A surface rich in glycine and serine loops gives a binder few large side chains to grip, and its exposed backbone and hydroxyl groups are already well served by water. That is the problem posed by this site on the putative auto-transporter adhesin head GIN domain-containing protein from Hyphomonadaceae.

Target sequence: MRKSVIIASSIAAFALSASLYSASADTTQVYNLSGFDELDISAGVSVKFVRAPQHSITADFERGGPEDVKVRLDGDRLYLSRKSTKGWGNKVRVKFTVTGPELNEIEASSGSSLLAEGLESGPMEIDVSSGAAVSVHGACTRLEVKASSGGSANAKGLTCETVQAKASSGGSVKAYASDAASSKTSSGGSVDIYGNPESRSANKSMSGGSTAFHGG

The starting 92-residue helical minibinder: MEELKELLRKFLGKMLKDPEFKREFGEFLEEKKKLLKEDNPKKKQILIREIKQFLAQYMNPEHIDELNRLLDQVSDEEMEELFEFMEREHNN

Co-folded model of the target and the binder:
């Protein structure tokens, strides 16, 4: 097993400063993948994205280790999820920290969570479902956001010029639009639009839903 | 509801043997039970989302979609029954 034995023996002189890096008591894994601007997260993982010039991917495990997660890059899309174990579940507790110069598309499902900070985007697309939660901060020109099956997208801190929002099946969207916003809701979906846009529309299907516009 | 209870019984029966999970699940239930007692028209929506999120952190991915589908079928009237069931399993 490659574990702490190798690290401990080769960094003995650095052990006194290892308290600055106590993450070695918790397992940390770095992935050398780059070129992505899309995230797809699922299966209960917790992810933080921070816009930065360089790509990086770090997984910090409070419980479990790298063998318990899936990290895959397919084209421009980075997938982050948990692996199955024998039985019904596992005790994996992982937080991914991801950086990159752009993030233009987010898909979160199956109870996963994402906090994204410092975004600067043109078009931005967010799709949150199956109890997942996404919170995003920064700026964009055009936002398309969907929430369904109890998914929650909080884009109030993402100041966009235009927003198209869809919420269904108990999904919840909060978004900020400075110029224009449109919403489509059904089946108990909820949309809250901030920013007091001059151009606004709300379409509610026969199965229900609600939209509220909030302003200063 | 019986299908959801059967799935949860299998999952919780395995996971509650871990003292750390048992403690975390107990704290989750105690905290969320407070919301169940509130007069909030959106409480079911919030509670079901929270349950999905908590359990998805532990449940194997191949079972999460089934859990979510079954949780979406829980009615307002069944929310108390669901919480009583989960509390009974926790204290089992």
């Amino acid at each position: 097993m490659r574990k702490s034995v190798i690290i401990a023996s080769s960094i003995a002189a650095f052990a006194l400063s290892a308290s600055l890096y106590s993450a070695s008591a918790d397992t940390t894994q770095v992935y050398n993948l780059s070129g992505f601007d899309e995230l797809d997260i699922s299966a209960g993982v917790s992810v933080k994205f921070v816009r930065a010039p360089q790509h990086s991917i770090t997984a910090d495990f409070e419980r479990g280790g790298p063998e318990d997660v899936k990290v895959r890059l397919d084209g421009d899309r980075l997938y982050l999820s948990r692996k199955s174990t024998k039985g019904w579940g596992n005790k994996v507790r992982v937080k991914f920290t991801v950086t990159g110069p752009e993030l233009n598309e987010i898909e979160a499902s199956s109870g996963s969570s994402l906090l994204a900070e410092g975004l600067e985007s043109g078009p931005m697309e967010i799709d949150v479902s199956s109890g997942a939660a996404v919170s995003v901060h920064g700026a964009c020109t055009r936002l398309e956001v969907k929430a369904s099956s109890g998914g929650s997208a909080n884009a109030k801190g993402l100041t966009c010029e235009t927003v198209q929002a869809k919420a269904s099946s108990g999904g919840s969207v909060k978004a900020y639009a400075s110029d224009a916003a449109s919403s489509k809701t059904s089946s108990g979906g909820s949309v809250d639009i901030y920013g007091n846009p001059e151009s606004r529309s709300a379409n509610k299907s026969m199965s229900g839903g609600s939209t509220a516009f909030h302003g200063g | 509801m019986e299908e959801l209870k059967e799935l949860l019984r299998k999952f919780l029966g395995k996971m509650l043997k871990d003292p750390e999970f048992k403690r975390e699940f107990g704290e989750f239930l105690e905290e969320k039970k407070k919301l169940l007692k509130e007069d909030n028209p959106k409480k079911k929506q919030i509670l079901i989302r929270e349950i999905k999120q908590f359990l998805a952190q532990y449940m194997n991915p191949e079972h999460i979609d089934e859990l979510n589908r079954l949780l979406d079928q829980v009615s307002d009237e069944e929310m108390e029954e669901l919480f009583e069931f989960m509390e009974r399993e926790h204290n089992n």

All structures and outcomes here are computed predictions, plausible but unverified by measurement. Each candidate edits the current lead, initially the starting design, and replaces it only by ranking higher.

## Candidate 1

The variant with p.Lys42Thr, p.Met59Glu and p.Asn60Leu falls far short of the current lead in predicted binding. Beforehand, the binder's loop residue Asn60 hydrogen-bonds to target Thr85, Gly87 and Trp88, Met59 bonds through its backbone to target Arg82, and Lys42 only grazes the target. Leucine cannot make side-chain hydrogen bonds, which may contribute, but the variant has no reliable modelled placement and the edits cannot be separated.

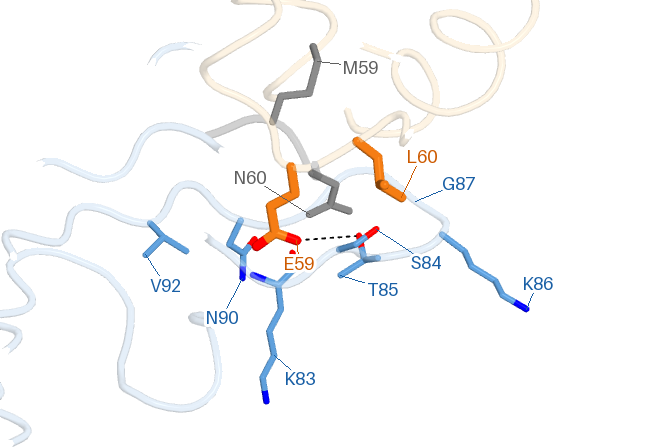
Edits p.Asn60Leu and p.Met59Glu near target Thr85, Gly87 and Asn90, with old side chains gray, new ones orange and target residues blue. Here and below, any dashes link polar atoms that lie close in one sampled model; the description keeps to bonds found in a majority of the models.

## Candidate 2

Variant p.Lys14Glu, assessed against the target, shows a predicted gain in affinity. In helix 1, lysine merely brushes target Lys86 and Gly87. Glutamate rests against target Gly87 and Trp88, hydrogen-bonds to the backbone of Trp88 and Gly89, and forms a salt bridge with Lys91. A carboxylate plausibly suits this loop's backbone amides and flanking lysines. This becomes the current lead.

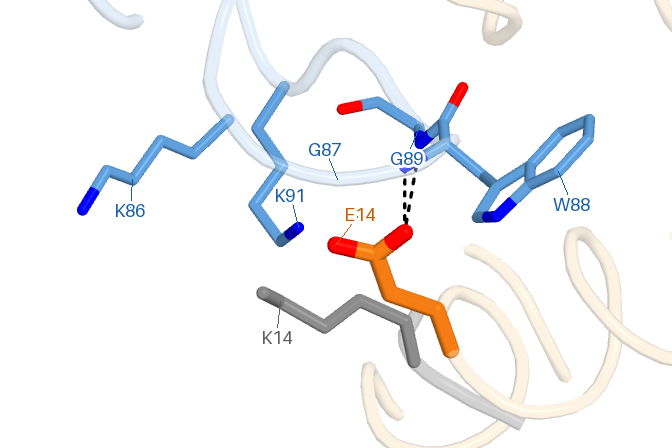
Edit p.Lys14Glu beside target Lys86, Trp88, Gly89 and Lys91.

## Candidate 3

Set against the current lead, p.His63Ser has inferior modelled binding. Histidine in helix 4 lies against target Trp88, whereas serine makes no lasting contact. Binder Asn60 also loses its packing and backbone bond with that tryptophan, suggesting that the ring helps hold the target loop in place.

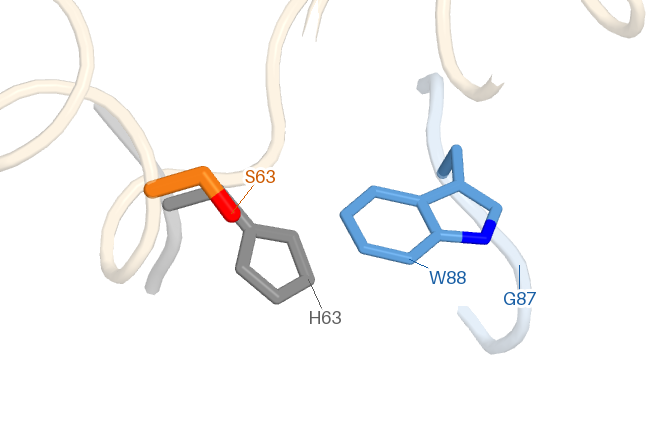
Edit p.His63Ser beside target Gly87 and Trp88.

## Candidate 4

In silico, p.Met59His should lower affinity. This loop position keeps its backbone bond to target Arg82 and adds a hydrogen bond to the backbone of target Trp88, while binder Glu62 loses its bond to target Ser84. That exchange does not clearly explain the decline.

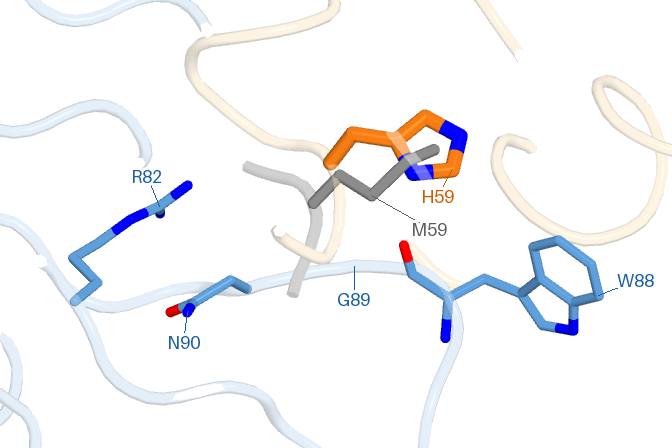
Edit p.Met59His near target Arg82 and Trp88.

## Candidate 5

The combination of p.Leu7Val, p.Gln53Asn and p.Asn60Thr underperforms the current lead in predicted binding. Valine in helix 1 still touches target Trp88. In helix 3, the shorter Asn53 loses glutamine's bond to the backbone of target Gly131. Thr60 keeps bonds to target Gly87 and Trp88 but loses those to Thr85. Reduced polar reach at either position could be responsible.

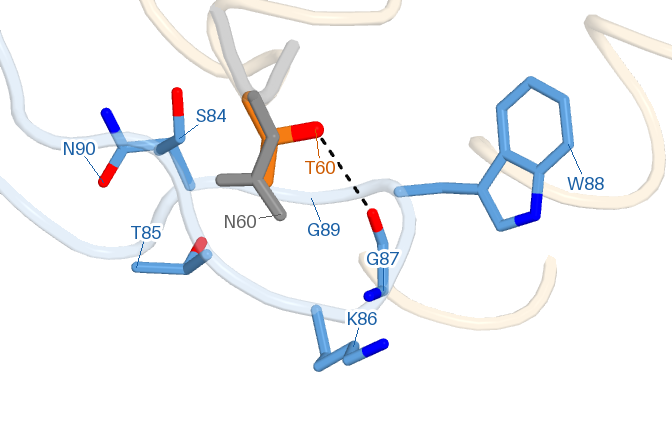
Edit p.Asn60Thr against the target loop from Ser84 to Asn90.

## Candidate 6

Together, p.Glu24Asp, p.Gln45Phe and p.Ile64Arg give a large loss in computed affinity. In the current lead, Glu24 in helix 2 pairs with target Arg93, Gln45 in helix 3 skims target Gly170 and Gly188, and Ile64 in helix 4 sits on target Ser110. A long, charged arginine may fit poorly there, but no dependable pose emerges to confirm this.

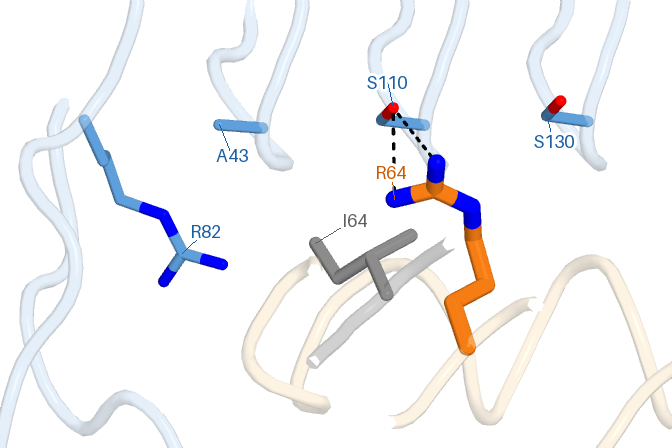
Edit p.Ile64Arg near target Ala43, Arg82 and Ser110.

## Candidate 7

With p.Glu20Leu, p.Glu24Tyr and p.Asp72Leu, modelled binding is about the same as the current lead's. Helix 2 gives up its salt bridges to target Arg63 and Arg93, while Leu72 in helix 4 reaches target Ser149, where aspartate had no stable contact. Either the bridges matter little or the new packing offsets them. The edits are not kept.

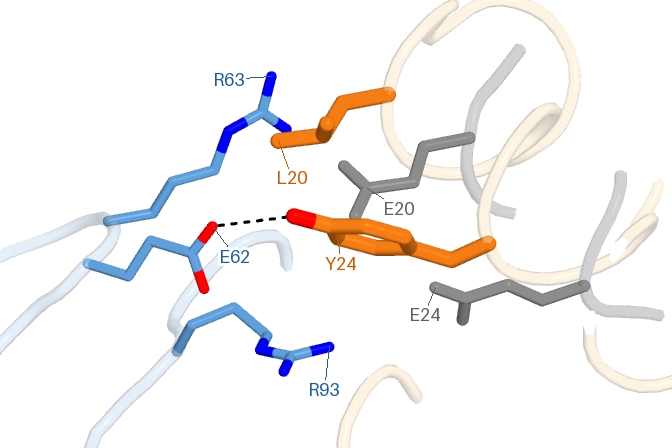
Edits p.Glu20Leu and p.Glu24Tyr near target Glu62, Arg63 and Arg93.

## Candidate 8

By calculation, p.Tyr58Met should leave affinity essentially unchanged. This helix 3 position loses its hydrogen bond to target Arg93 but still lies against that residue and retains its backbone pairing with target Asn90. The hydroxyl therefore seems dispensable. The current lead keeps tyrosine.

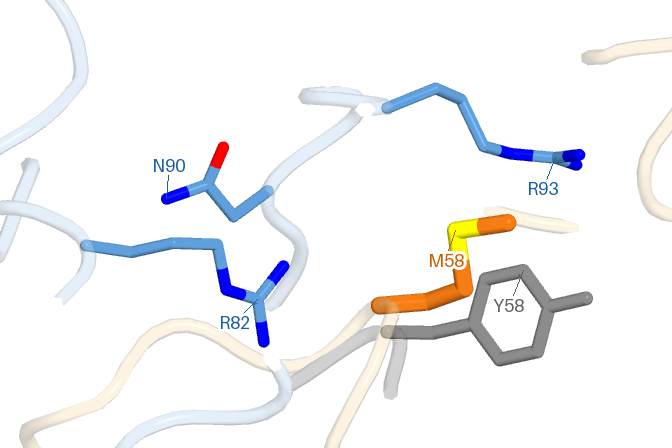
Edit p.Tyr58Met beside target Arg82, Asn90 and Arg93.

## Candidate 9

The p.Asn60Leu variant trails the current lead in predicted binding. Leucine still nestles along the target loop and keeps the backbone pairing with target Trp88, but the hydrogen bonds to target Thr85 and Gly87 disappear. Because the two side chains are similar in size, this single edit suggests that the amide's polarity is what counts.

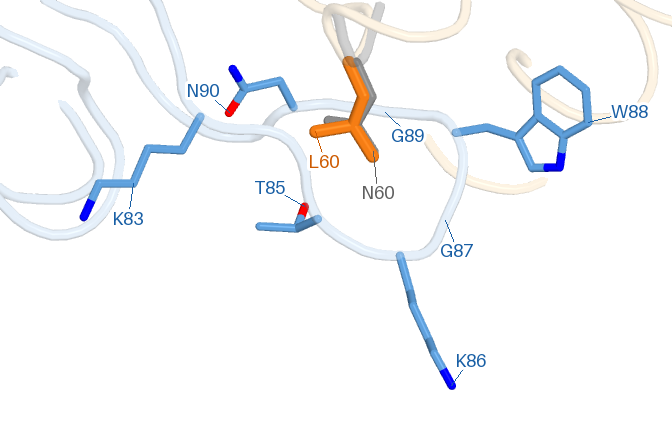
Edit p.Asn60Leu beside target Thr85, Gly87 and Trp88.

## Candidate 10

The variant with p.Asp18Ile, p.Asn60Ala and p.Glu62His shows a steep loss in predicted affinity. Loop position 18 loses its salt bridge to target Arg63, Ala60 retains contact only with target Trp88, and His62 drops the bond to target Ser84. Binder Glu20's salt bridges go too. The polar losses probably add up, though their shares are unknown.

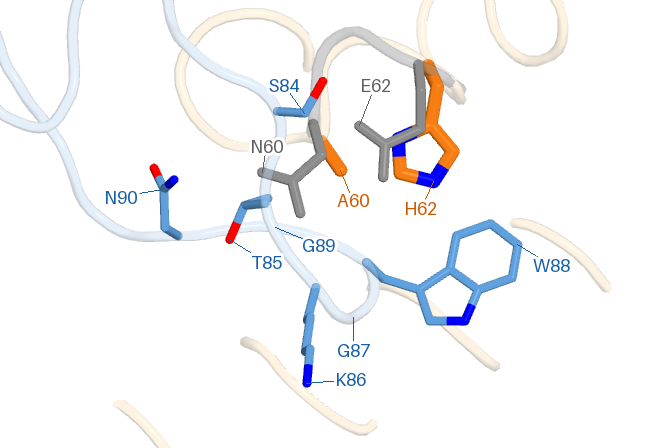
Edits p.Asn60Ala and p.Glu62His near target Ser84, Thr85 and Trp88.

## Candidate 11

Compared with the current lead, p.Lys42Arg with p.Gln45Tyr gives superior modelled binding. Both original residues hardly reach the target. Arg42, in a loop, now hydrogen-bonds to the backbone of target Gly188, and Tyr45 lies on target Gly170 and Gly188. Glycine leaves the backbone accessible, which may suit both a flat ring and a long hydrogen-bond donor. Both edits are carried forward.

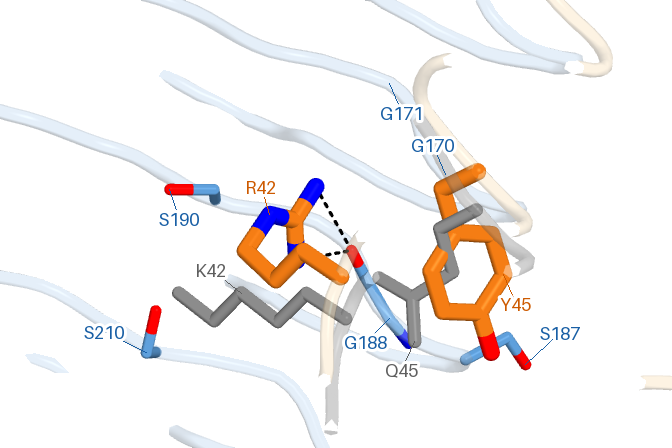
Edits p.Gln45Tyr and p.Lys42Arg near target Gly170, Gly188 and Ser190.

## Candidate 12

In silico, p.Met15Ala, p.Arg42Gln and p.His63Phe together should reduce affinity. Alanine in helix 1 loses methionine's contact with target Gly89, and Gln42 loses the bond to target Gly188. Phe63 still meets target Trp88, so the shortened side chains are the likelier causes, although none of the edits is isolated.

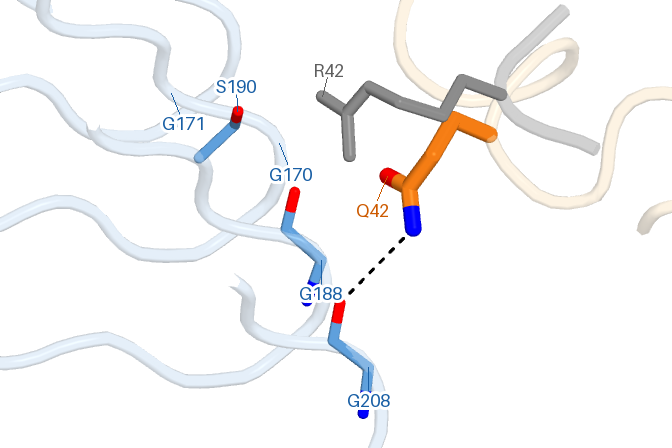
Edit p.Arg42Gln near target Gly170, Gly188 and Ser190.

## Candidate 13

The variant carrying p.Lys10Met, p.Asp18Ala and p.Ala56Val is predicted to bind less well than the current lead. Met10 in helix 1 preserves contact with target Trp88. Val56 in helix 3 keeps its backbone bond to target Arg82 and touches target Ser110 and Gly111. Ala18 loses its salt bridge and packing with target Lys91. The missing charge or crowding by valine might account for the result.

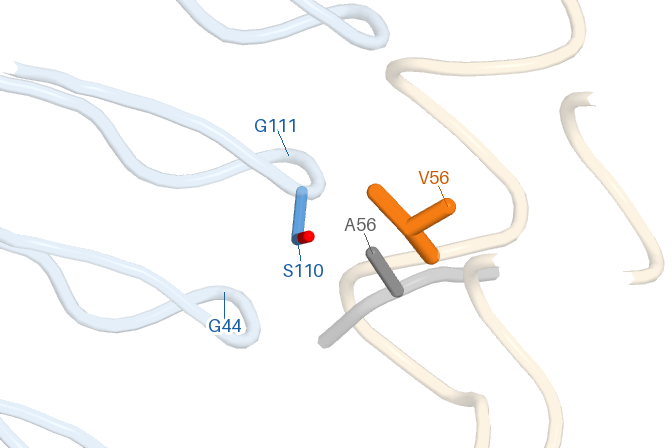
Edit p.Ala56Val beside target Gly44, Ser110 and Gly111.

## Candidate 14

Taken together, p.Pro61Gln and p.Ile64Val bring a gain in computed affinity. In helix 4, Gln61 keeps contact with target Ala43 and trades target Arg82, Lys83 and Ser84 for Ser110, from which the smaller Val64 withdraws. Glutamine may use the space that isoleucine vacates, though contacts also shift elsewhere and the cause is uncertain. This becomes the current lead.

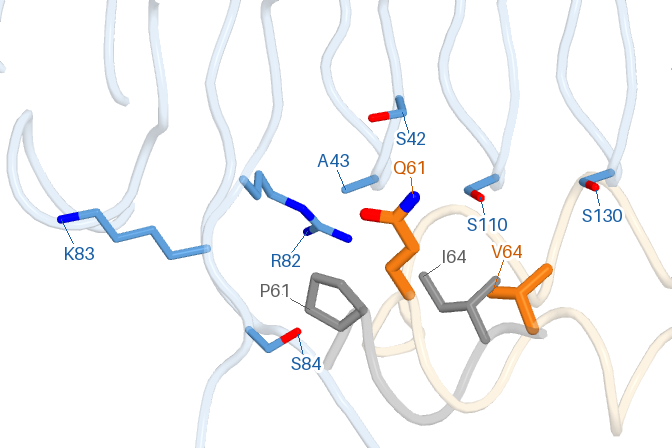
Edits p.Pro61Gln and p.Ile64Val near target Ala43, Arg82 and Ser110.

## Candidate 15

Against the current lead, p.Arg49Gln with p.Gln53Arg has far inferior modelled binding. In helix 3, Gln49 loses arginine's bond to the backbone of target Gly170 and its contact with Ser172. Arg53 only skims the surface where glutamine bonded to target Gly150 and Ser152. Swapping the residues preserves net charge, so the placement of each polar group appears to matter.

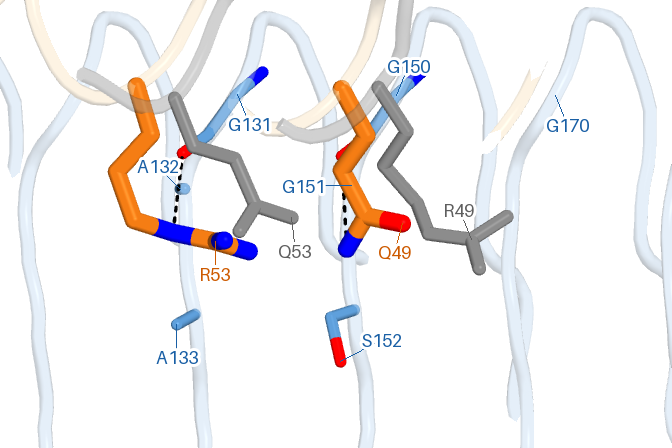
Edits p.Arg49Gln and p.Gln53Arg near target Gly131, Gly150, Ser152 and Gly170.

## Candidate 16

By calculation, p.Met15Ala with p.Lys52Met should lower affinity sharply. Position 15 leaves target Gly89 and Lys91 for Trp88, while binder Leu7 and Lys10 lose that tryptophan. In helix 3, position 52 moves from target Ser149 to Ser130. Trimming Met15 may unsettle helix 1, consistent with candidate 12, but a contribution from Met52 cannot be excluded.

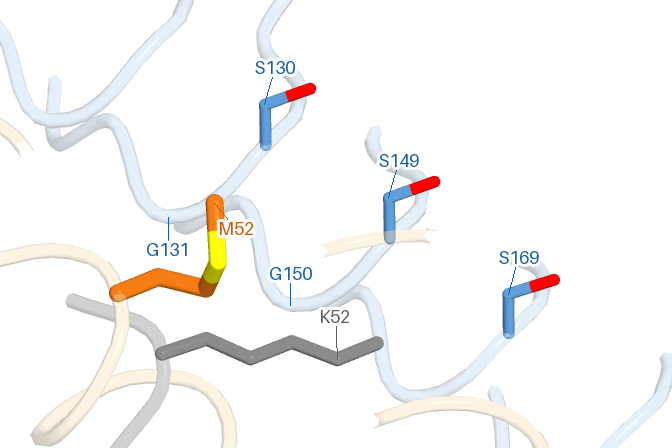
Edit p.Lys52Met near target Ser130, Gly131 and Ser149.

## Candidate 17

The p.Gln61Pro variant underperforms the current lead in predicted binding. Proline keeps contact with target Ala43 but exchanges target Ser110 for Ser84. Hydrogen bonds from binder Glu14 to target Gly89 and from binder Gln53 to target Ser152 also vanish, so the cost may come from a small shift across the interface.

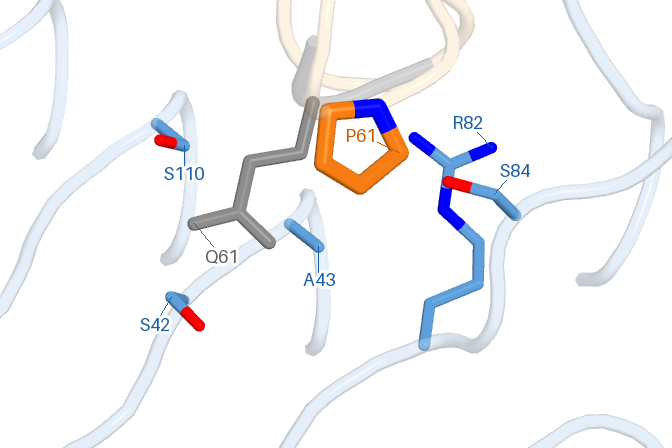
Edit p.Gln61Pro near target Ala43, Ser84 and Ser110.

## Candidate 18

The variant with p.Lys52Met, p.Gln61Pro and p.Asp72Met shows a predicted gain in affinity. Met72 covers target Ser149 and Gly150, where aspartate made no lasting contact. Position 52 moves from target Ser149 to Gly131, and Pro61 leaves target Ser110 to rest on Ala43, Arg82, Lys83 and Ser84. Flexible methionines may mould to these shallow turns. Since proline alone is unfavorable and Met52 appears in a much poorer variant, Met72 or the combination probably supplies the benefit. All three edits are kept.

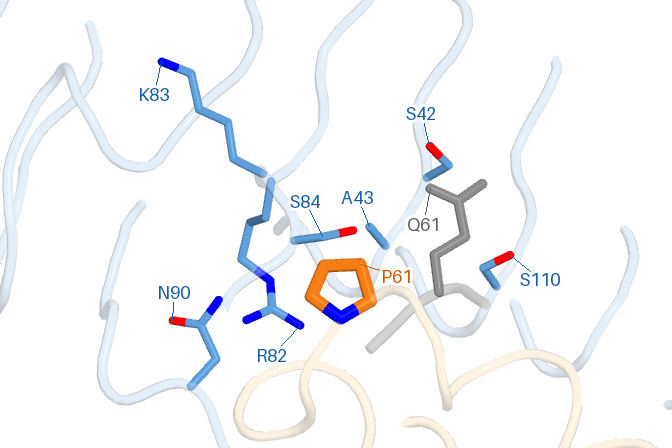
Edit p.Gln61Pro beside target Ala43, Arg82, Lys83 and Ser84.

## The resulting design

Candidate 18 is the best overall and ranks far above the start, with a confidently predicted interface. It differs from the start by p.Lys14Glu, p.Lys42Arg, p.Gln45Tyr, p.Lys52Met, p.Ile64Val and p.Asp72Met.

Its sequence: MEELKELLRKFLGEMLKDPEFKREFGEFLEEKKKLLKEDNPRKKYILIREIMQFLAQYMNPEHVDELNRLLMQVSDEEMEELFEFMEREHNN

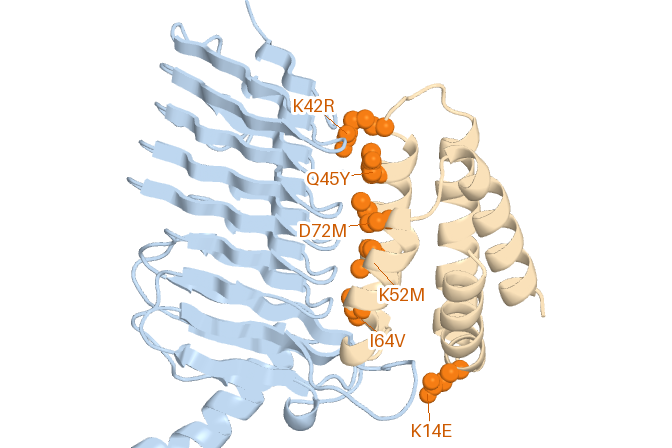
The final complex, with the target pale blue, the binder pale orange and side chains that differ from the start as orange spheres.

## What the target wants

The predictions favor a binder that surrounds target Trp88 and satisfies the backbone of its loop. Single edits give the firmest support to a carboxylate at binder position 14, asparagine's amide at 60 and histidine over serine at 63. They also favor methionine over histidine at 59.

Along the target's glycine and serine turns, grouped edits favor long hydrogen-bonding side chains at binder Arg42, Arg49 and Gln53, with tyrosine at 45 and flexible nonpolar packing from Met52 and Met72 together. Whether glutamine or proline suits position 61 seems to depend on the surrounding residues. The hydroxyl of binder Tyr58 appears optional, as perhaps are the helix 2 salt bridges.

The predictions argue against lysine at binder position 14, against replacing Asn60 with a nonpolar residue and against swapping Arg49 with Gln53. More tentatively, they discourage trimming Met15, removing the charge of Asp18 or placing arginine at 64.